Interviewer: The target is large ribosomal subunit protein uL16c: MLSPKRTRFRKQHRGRMKGKSCRGNHICFGRYALQVLEPAWITARQIEAGRRAMTRYARRGGKIWVRIFPDKPVTIRPTETRMGSGKGSPEYWVAVVKPGRILYEMSGVSETVARAAISIAASKMPIRSQFLRLEI

The starting design is an 87-residue minibinder: HELEEDKEVLEDLIEAKIEQMEKDPGRYPNYDPDDPYQSALDQVKEEFSVVYISEVYGELSEEELEEINNMDLEEFAELLLEVDAAQ

The predicted pose of the binder on its target:
């Protein structure tokens, strides 16, 4: 039989963030987040896979924020020499992330759902990442 | 209704865990390829016990851990509903 431990709700922590700054390594919008632990290039395909994993469980009143955008084009070098201009078309797009970057945020769901959905999204990433909860 | 939502997301998590355990057997030495579902369920229950349940209820006794170990998916989803409510 399990009994709850009373701790975090001692009202001494207001839970109000001062100001409206949105740093890439802090939760800004939701209550739960996925944070990377290693540097990487994360492809647009990987970002979309993680987004879909989380969106599946947010439809029931939850909301998701995608905190990265794959803005760096990656080209495959042509086997033929271009005549007079750089010809490589982007083959795919990546987001460059450093350790601590928040990938996704989520709110409007239970912590069980958030932990599960974010763990599934983490399985789509090429690097280690962790679940975060906004502590207030 | 909330129970069915939790069961659904946990089923999807178990499938994702099976894939993870198969890709990295060194990280998951207790994976049994003859029973991948049970292996993944046990792993998910252990992870929730360490990271979430014990934060809400404090350190779990051996009897409490054995009780969790014997739960099927629906029983575990019911437990997590209680954990969510207890916060």
């Amino acid at each position: 039989m399990l009994s709850p431990k009373r701790t975090r709700f001692r009202k001494q922590h207001r839970g109000r963030m001062k100001g409206k700054s949105c740093r890439g390594n802090h939760i800004c919008f939701g209550r739960y987040a996925l944070q990377v632990l290693e540097p990487a290039w994360i492809t647009a395909r990987q970002i979309e896979a993680g987004r879909r994993a989380m969106t599946r469980y947010a439809r029931r009143g939850g909301k998701i924020w995608v905190r990265i955008f794959p803005d760096k084009p990656v080209t495959i070098r042509p086997t033929e020499t271009r005549m007079g201009s750089g010809k490589g078309s982007p083959e795919y797009w990546v987001a460059v992330v450093k350790p601590g970057r928040i990938l996704y945020e989520m709110s409007g769901v239970s912590e069980t759902v958030a932990r599960a959905a974010i763990s599934i999204a983490a399985s789509k990433m090429p690097i280690r990442s962790q679940f975060l909860r906004l502590e207030i | 209704h909330e129970l069915e939502e939790d069961k659904e997301v946990l089923e999807d998590l178990i499938e994702a865990k099976i894939e993870q355990m198969e890709k990295d057997p060194g990280r998951y030495p207790n994976y049994d390829p003859d029973d991948p579902y049970q292996s993944a369920l046990d792993q998910v229950k252990e992870e929730f016990s360490v990271v979430y349940i014990s934060e809400v209820y404090g350190e779990l006794s051996e009897e409490e851990l054995e009780e969790i170990n014997n739960m099927d998916l629906e029983e575990f989803a019911e437990l997590l509903l209680e954990v969510d409510a207890a916060q």

How does it sit?

Designer: Binder helices 1, 2 and 4 meet the target helix running through T112, A116 and I120, and helix 1 also reaches target R56, Y57 and R60. All structures and outcomes here are computed, not measured. Each mutant is compared with the template, the best design so far.

Interviewer: Binder D84, on helix 4, hydrogen-bonds to target S110 and T112, including the T112 backbone. Is D84F a gain or a loss for binding?

Designer: A large predicted loss, with no reliable pose. Phenylalanine cannot accept those hydrogen bonds, which probably anchor helix 4.

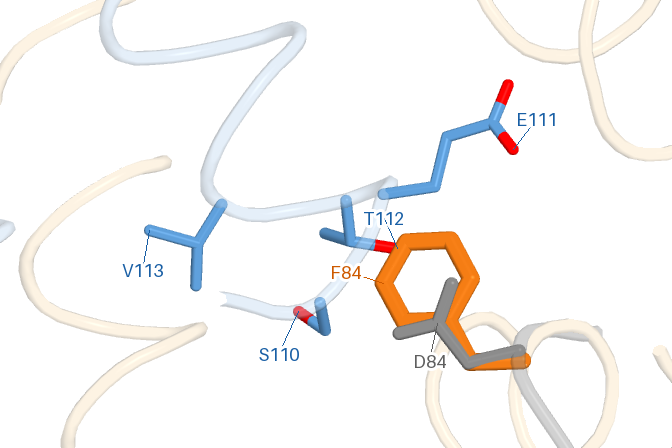
D84F, with the old side chain gray, the new one orange, and target S110, E111, T112 and V113 blue. These views use one predicted model apiece and draw its polar contacts as dashes; the text counts only contacts that most of the models share.

Interviewer: Binder L13, on helix 1, rests against target A116 and I120. Will the target be bound less tightly after L13N?

Designer: Yes, far less tightly in the prediction, and the placement becomes uncertain. Polar asparagine likely suits this hydrophobic patch poorly.

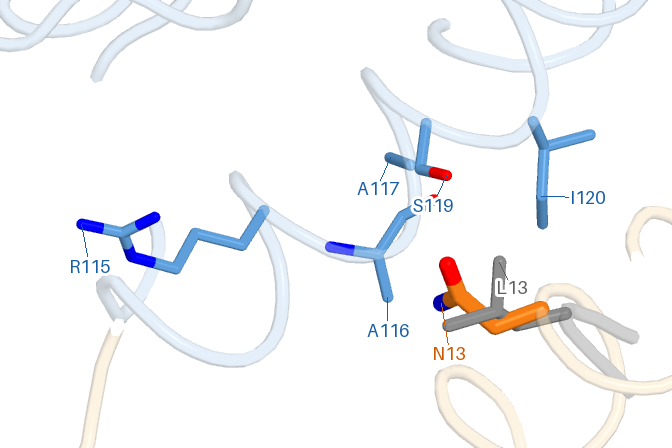
L13N beside target A116, S119 and I120.

Interviewer: Binder L79, on helix 4, has no consistent target contact. Does L79W improve affinity?

Designer: No, predicted affinity drops sharply, and no clear pose emerges. The contacts don't explain this; bulky tryptophan may disturb the binder's own packing.

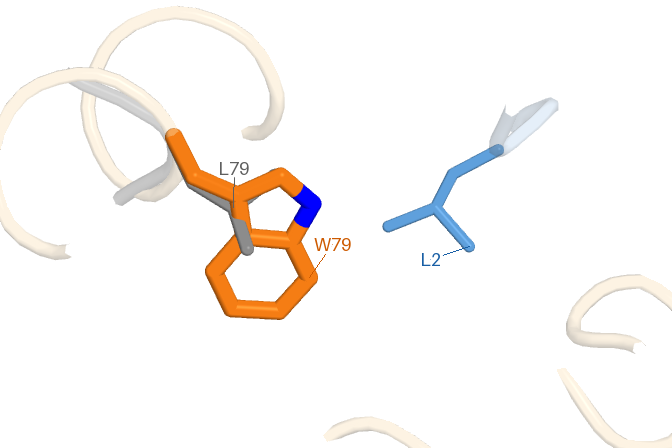
L79W with target L2.

Interviewer: Binder E5, on helix 1, lies against target R60 and forms a salt bridge with it. Is E5Y a gain or a loss?

Designer: A large modelled loss, leaving the docking in doubt. Tyrosine lacks the negative charge that presumably holds that arginine.

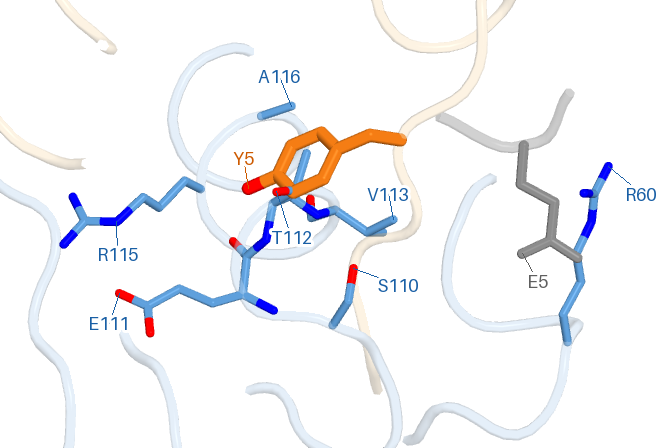
E5Y with target R60, T112 and V113.

Interviewer: Binder A86, on helix 4, has no regular partner on the target. Does A86N loosen binding?

Designer: No, predicted binding is about equally tight. The pose shifts, but asparagine finds no lasting contact either, so the template keeps alanine.

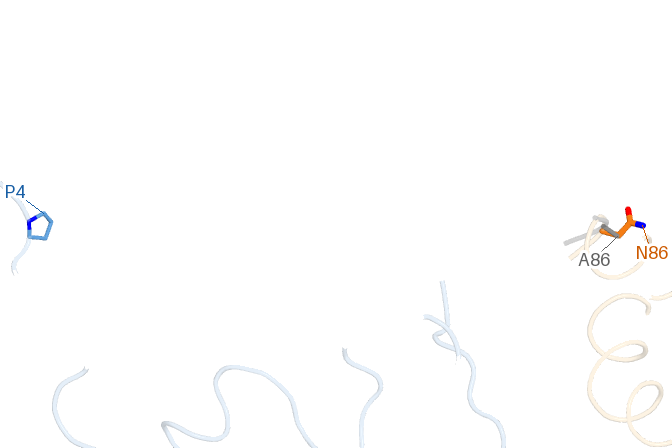
A86N with target P4.

Interviewer: Binder L80, on helix 4, leans on target T112. Does L80H raise affinity?

Designer: No, computed affinity falls steeply, without a dependable pose. The more polar histidine probably covers the threonine's methyl group less well.

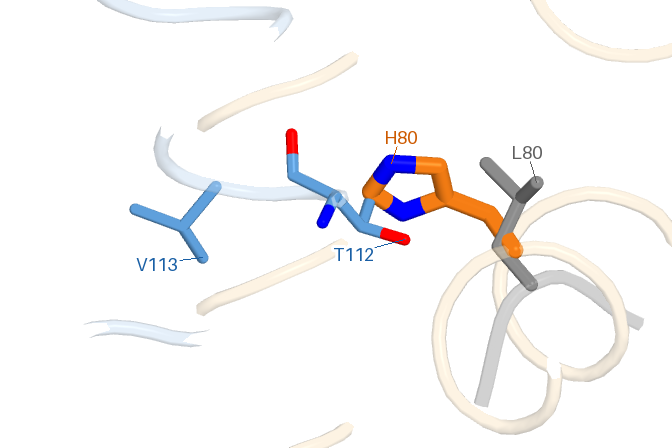
L80H beside target T112 and V113.

Interviewer: Back to binder L13, against target A116 and I120. Is L13M a gain or a loss?

Designer: A large predicted loss, with no settled placement. Since methionine is hydrophobic yet fails like asparagine, leucine's branched shape seems to matter too.

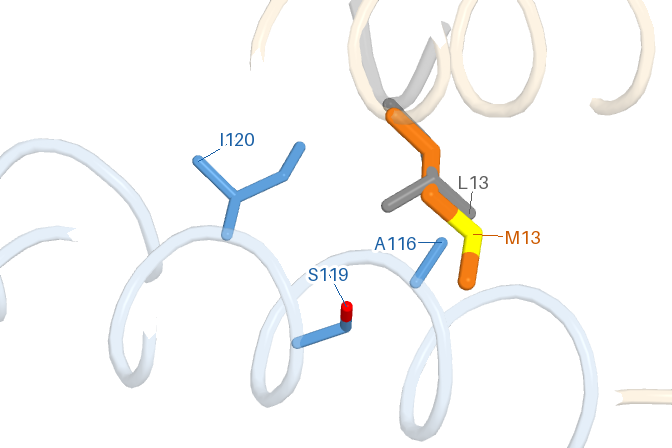
L13M beside target A116, S119 and I120.

Interviewer: Binder D6, on helix 1, only grazes target S110, T112 and V113. Is the target held less tightly after D6V?

Designer: No, far more tightly, by prediction. The pose shifts, valine packs against target T112, and binder D84 gains packing there too. A small nonpolar group likely fits here without the cost of stripping water from a charge. D6V enters the template.

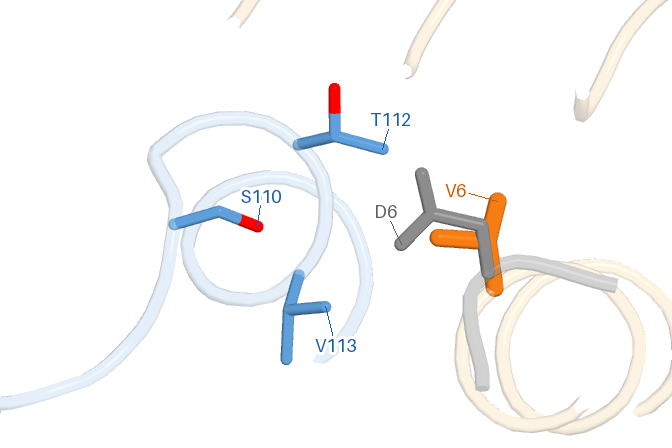
D6V beside target S110, T112 and V113.

Interviewer: Binder F48, on helix 2, lies against target R115. Does F48R improve affinity?

Designer: No, expected affinity plunges, and the pose is unresolved. The change probably trades aromatic packing for repulsion between arginines.

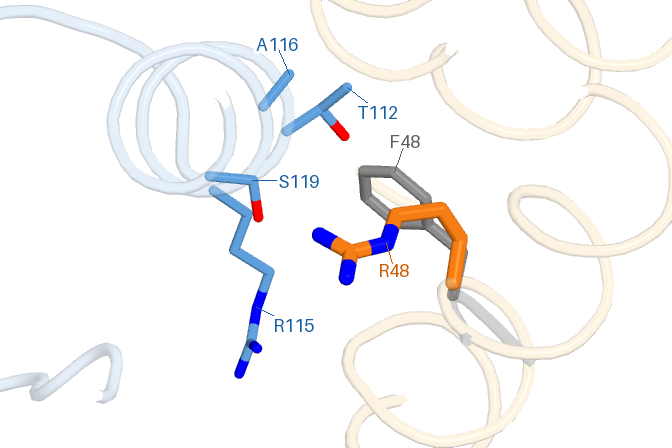
F48R near target R115, A116 and S119.

Interviewer: Binder D12, on helix 1, forms a salt bridge with target R56 and both hydrogen-bonds to and packs against target Y57. Is D12V a gain or a loss?

Designer: A large computed loss, with no convincing pose. Valine can make neither polar interaction, which is the likely cause.

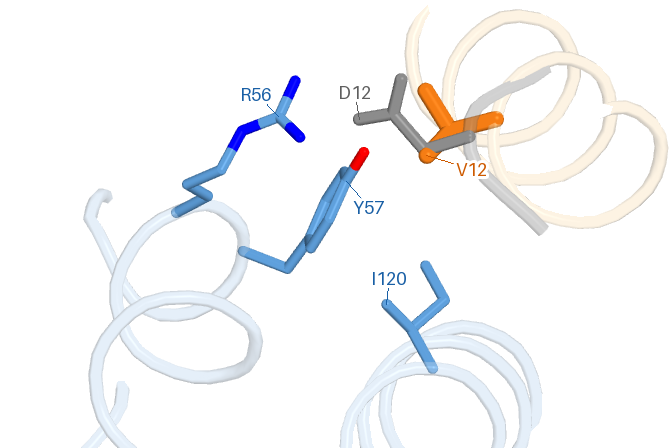
D12V with target R56, Y57 and I120.

Interviewer: Binder A16, on helix 1, just brushes target S123. Will binding be weaker after A16T?

Designer: Yes, it is predicted to be weaker. Threonine only skims target I120 and S123. Its lower preference for helices may be a cost that these faint contacts cannot repay.

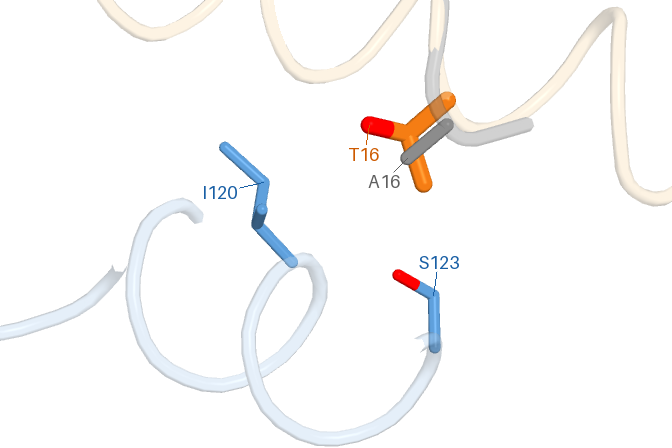
A16T beside target I120 and S123.

Interviewer: Binder V9, on helix 1, nestles against target Y57 and A116. Does V9Q increase affinity?

Designer: No, modelled affinity drops heavily, and the binder cannot be placed reliably. Glutamine is probably too long and polar for that spot.

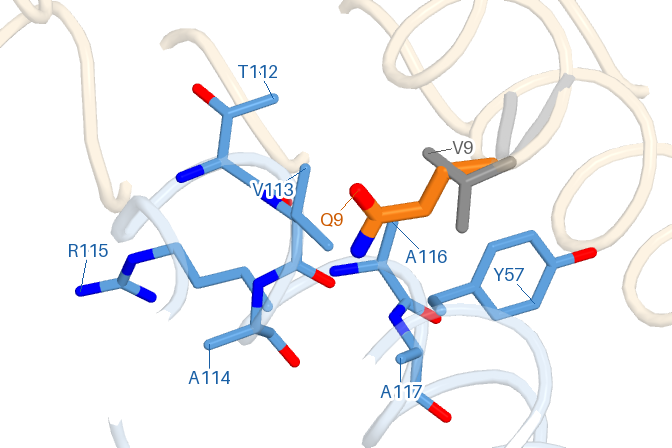
V9Q near target Y57, V113 and A116.

Interviewer: Binder H1, in the N-terminal loop, makes no sustained target contact. Is H1S a gain or a loss?

Designer: A predicted gain. Serine makes none either, so contacts don't explain it, though it might cap the start of helix 1. H1S joins D6V in the template.

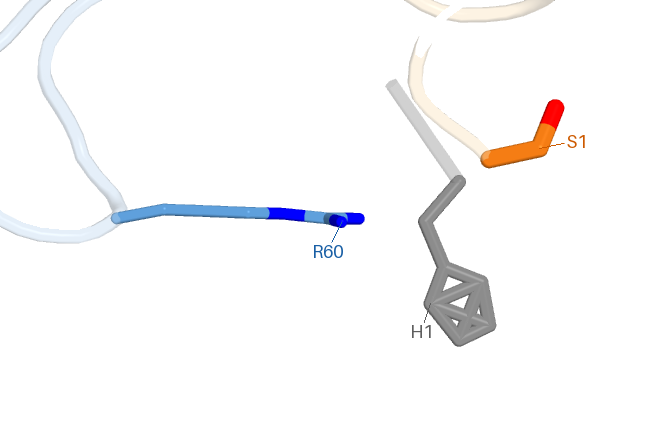
H1S with target R60.

Interviewer: Binder V51, on helix 2, hydrogen-bonds through its backbone to target R115. Is the target bound less tightly after V51E?

Designer: No, more tightly in the model. The backbone bond stays, and binder Q87 gains a hydrogen bond to target R133. Binder E55 loses its salt bridges to target R115 and R133, but also a close approach to the like-charged target E111. Extra negative charge near the arginines may help, though glutamate 51 forms no salt bridge itself. The template takes V51E.

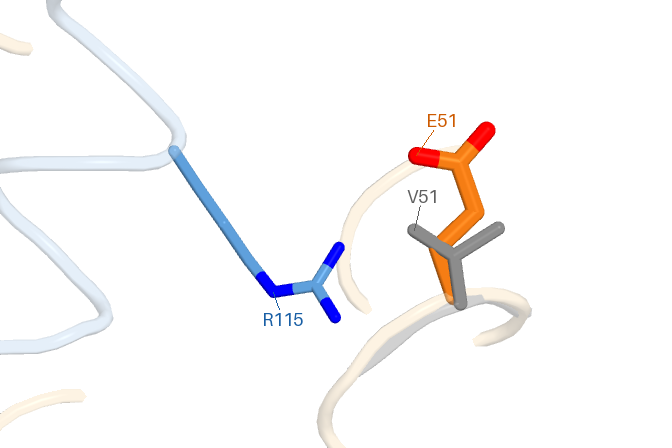
V51E beside target R115.

Interviewer: Binder D84 now packs against target T112 while hydrogen-bonding to it and to S110. Does D84R improve affinity?

Designer: No, predicted affinity drops greatly, with no trustworthy pose. Together with D84F, this suggests the site needs a short hydrogen-bond acceptor.

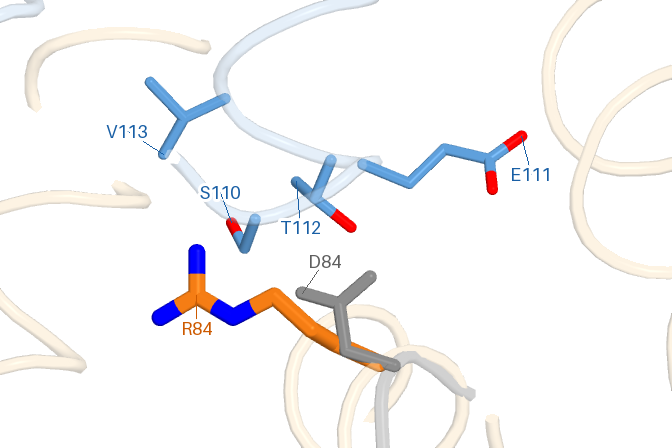
D84R near target S110, E111 and T112.

Interviewer: Binder Q20, on helix 1, rests on target S123. Is Q20L a gain or a loss?

Designer: Seemingly neither; the prediction is a wash. Leucine doesn't maintain the contact, which suggests it contributes little. The template keeps glutamine.

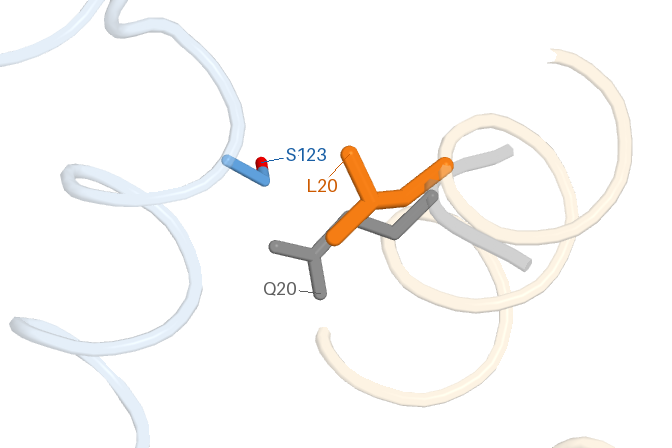
Q20L with target S123.

Interviewer: Which design is best overall?

Designer: H1S/D6V/V51E, predicted to bind far better than the start and with a confidently modelled interface: SELEEVKEVLEDLIEAKIEQMEKDPGRYPNYDPDDPYQSALDQVKEEFSVEYISEVYGELSEEELEEINNMDLEEFAELLLEVDAAQ

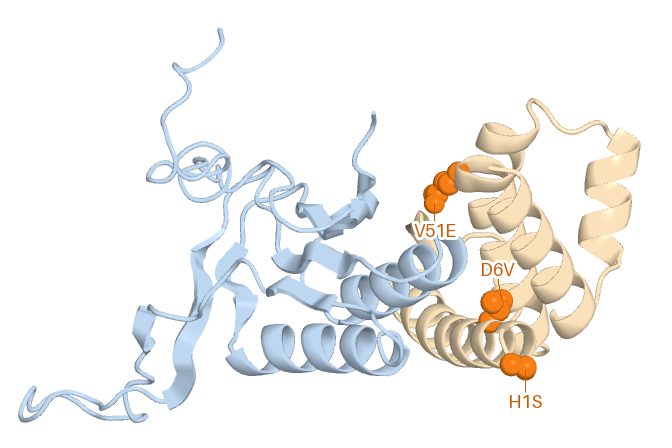
The whole final complex, with the target pale blue, the binder pale orange, and the H1S/D6V/V51E side chains as orange spheres.

Interviewer: What does this target want from a binder?

Designer: The predictions favor a closely fitted nonpolar center: binder V6 and L80 on target T112, binder V9 on target Y57 and A116, binder L13 on target A116, S119 and I120, and aromatic binder F48 on target R115 and A116. At binder position 16, beside target I120, they prefer small alanine to threonine.

Around that center they favor acidic side chains: binder E5 for target R60, binder D12 for target R56 and Y57, and binder D84 for target S110 and T112. They also prefer glutamate at binder position 51, near target R115, and serine at position 1, for less certain reasons.

They disfavor polar or charged replacements in the center, methionine at binder position 13, and tryptophan at position 79. They also argue against removing an acid that has partners. The same aspartate-to-valine change helps greatly at binder position 6, where the acid hardly meets the target, and hurts greatly at position 12, where it makes a salt bridge and a hydrogen bond.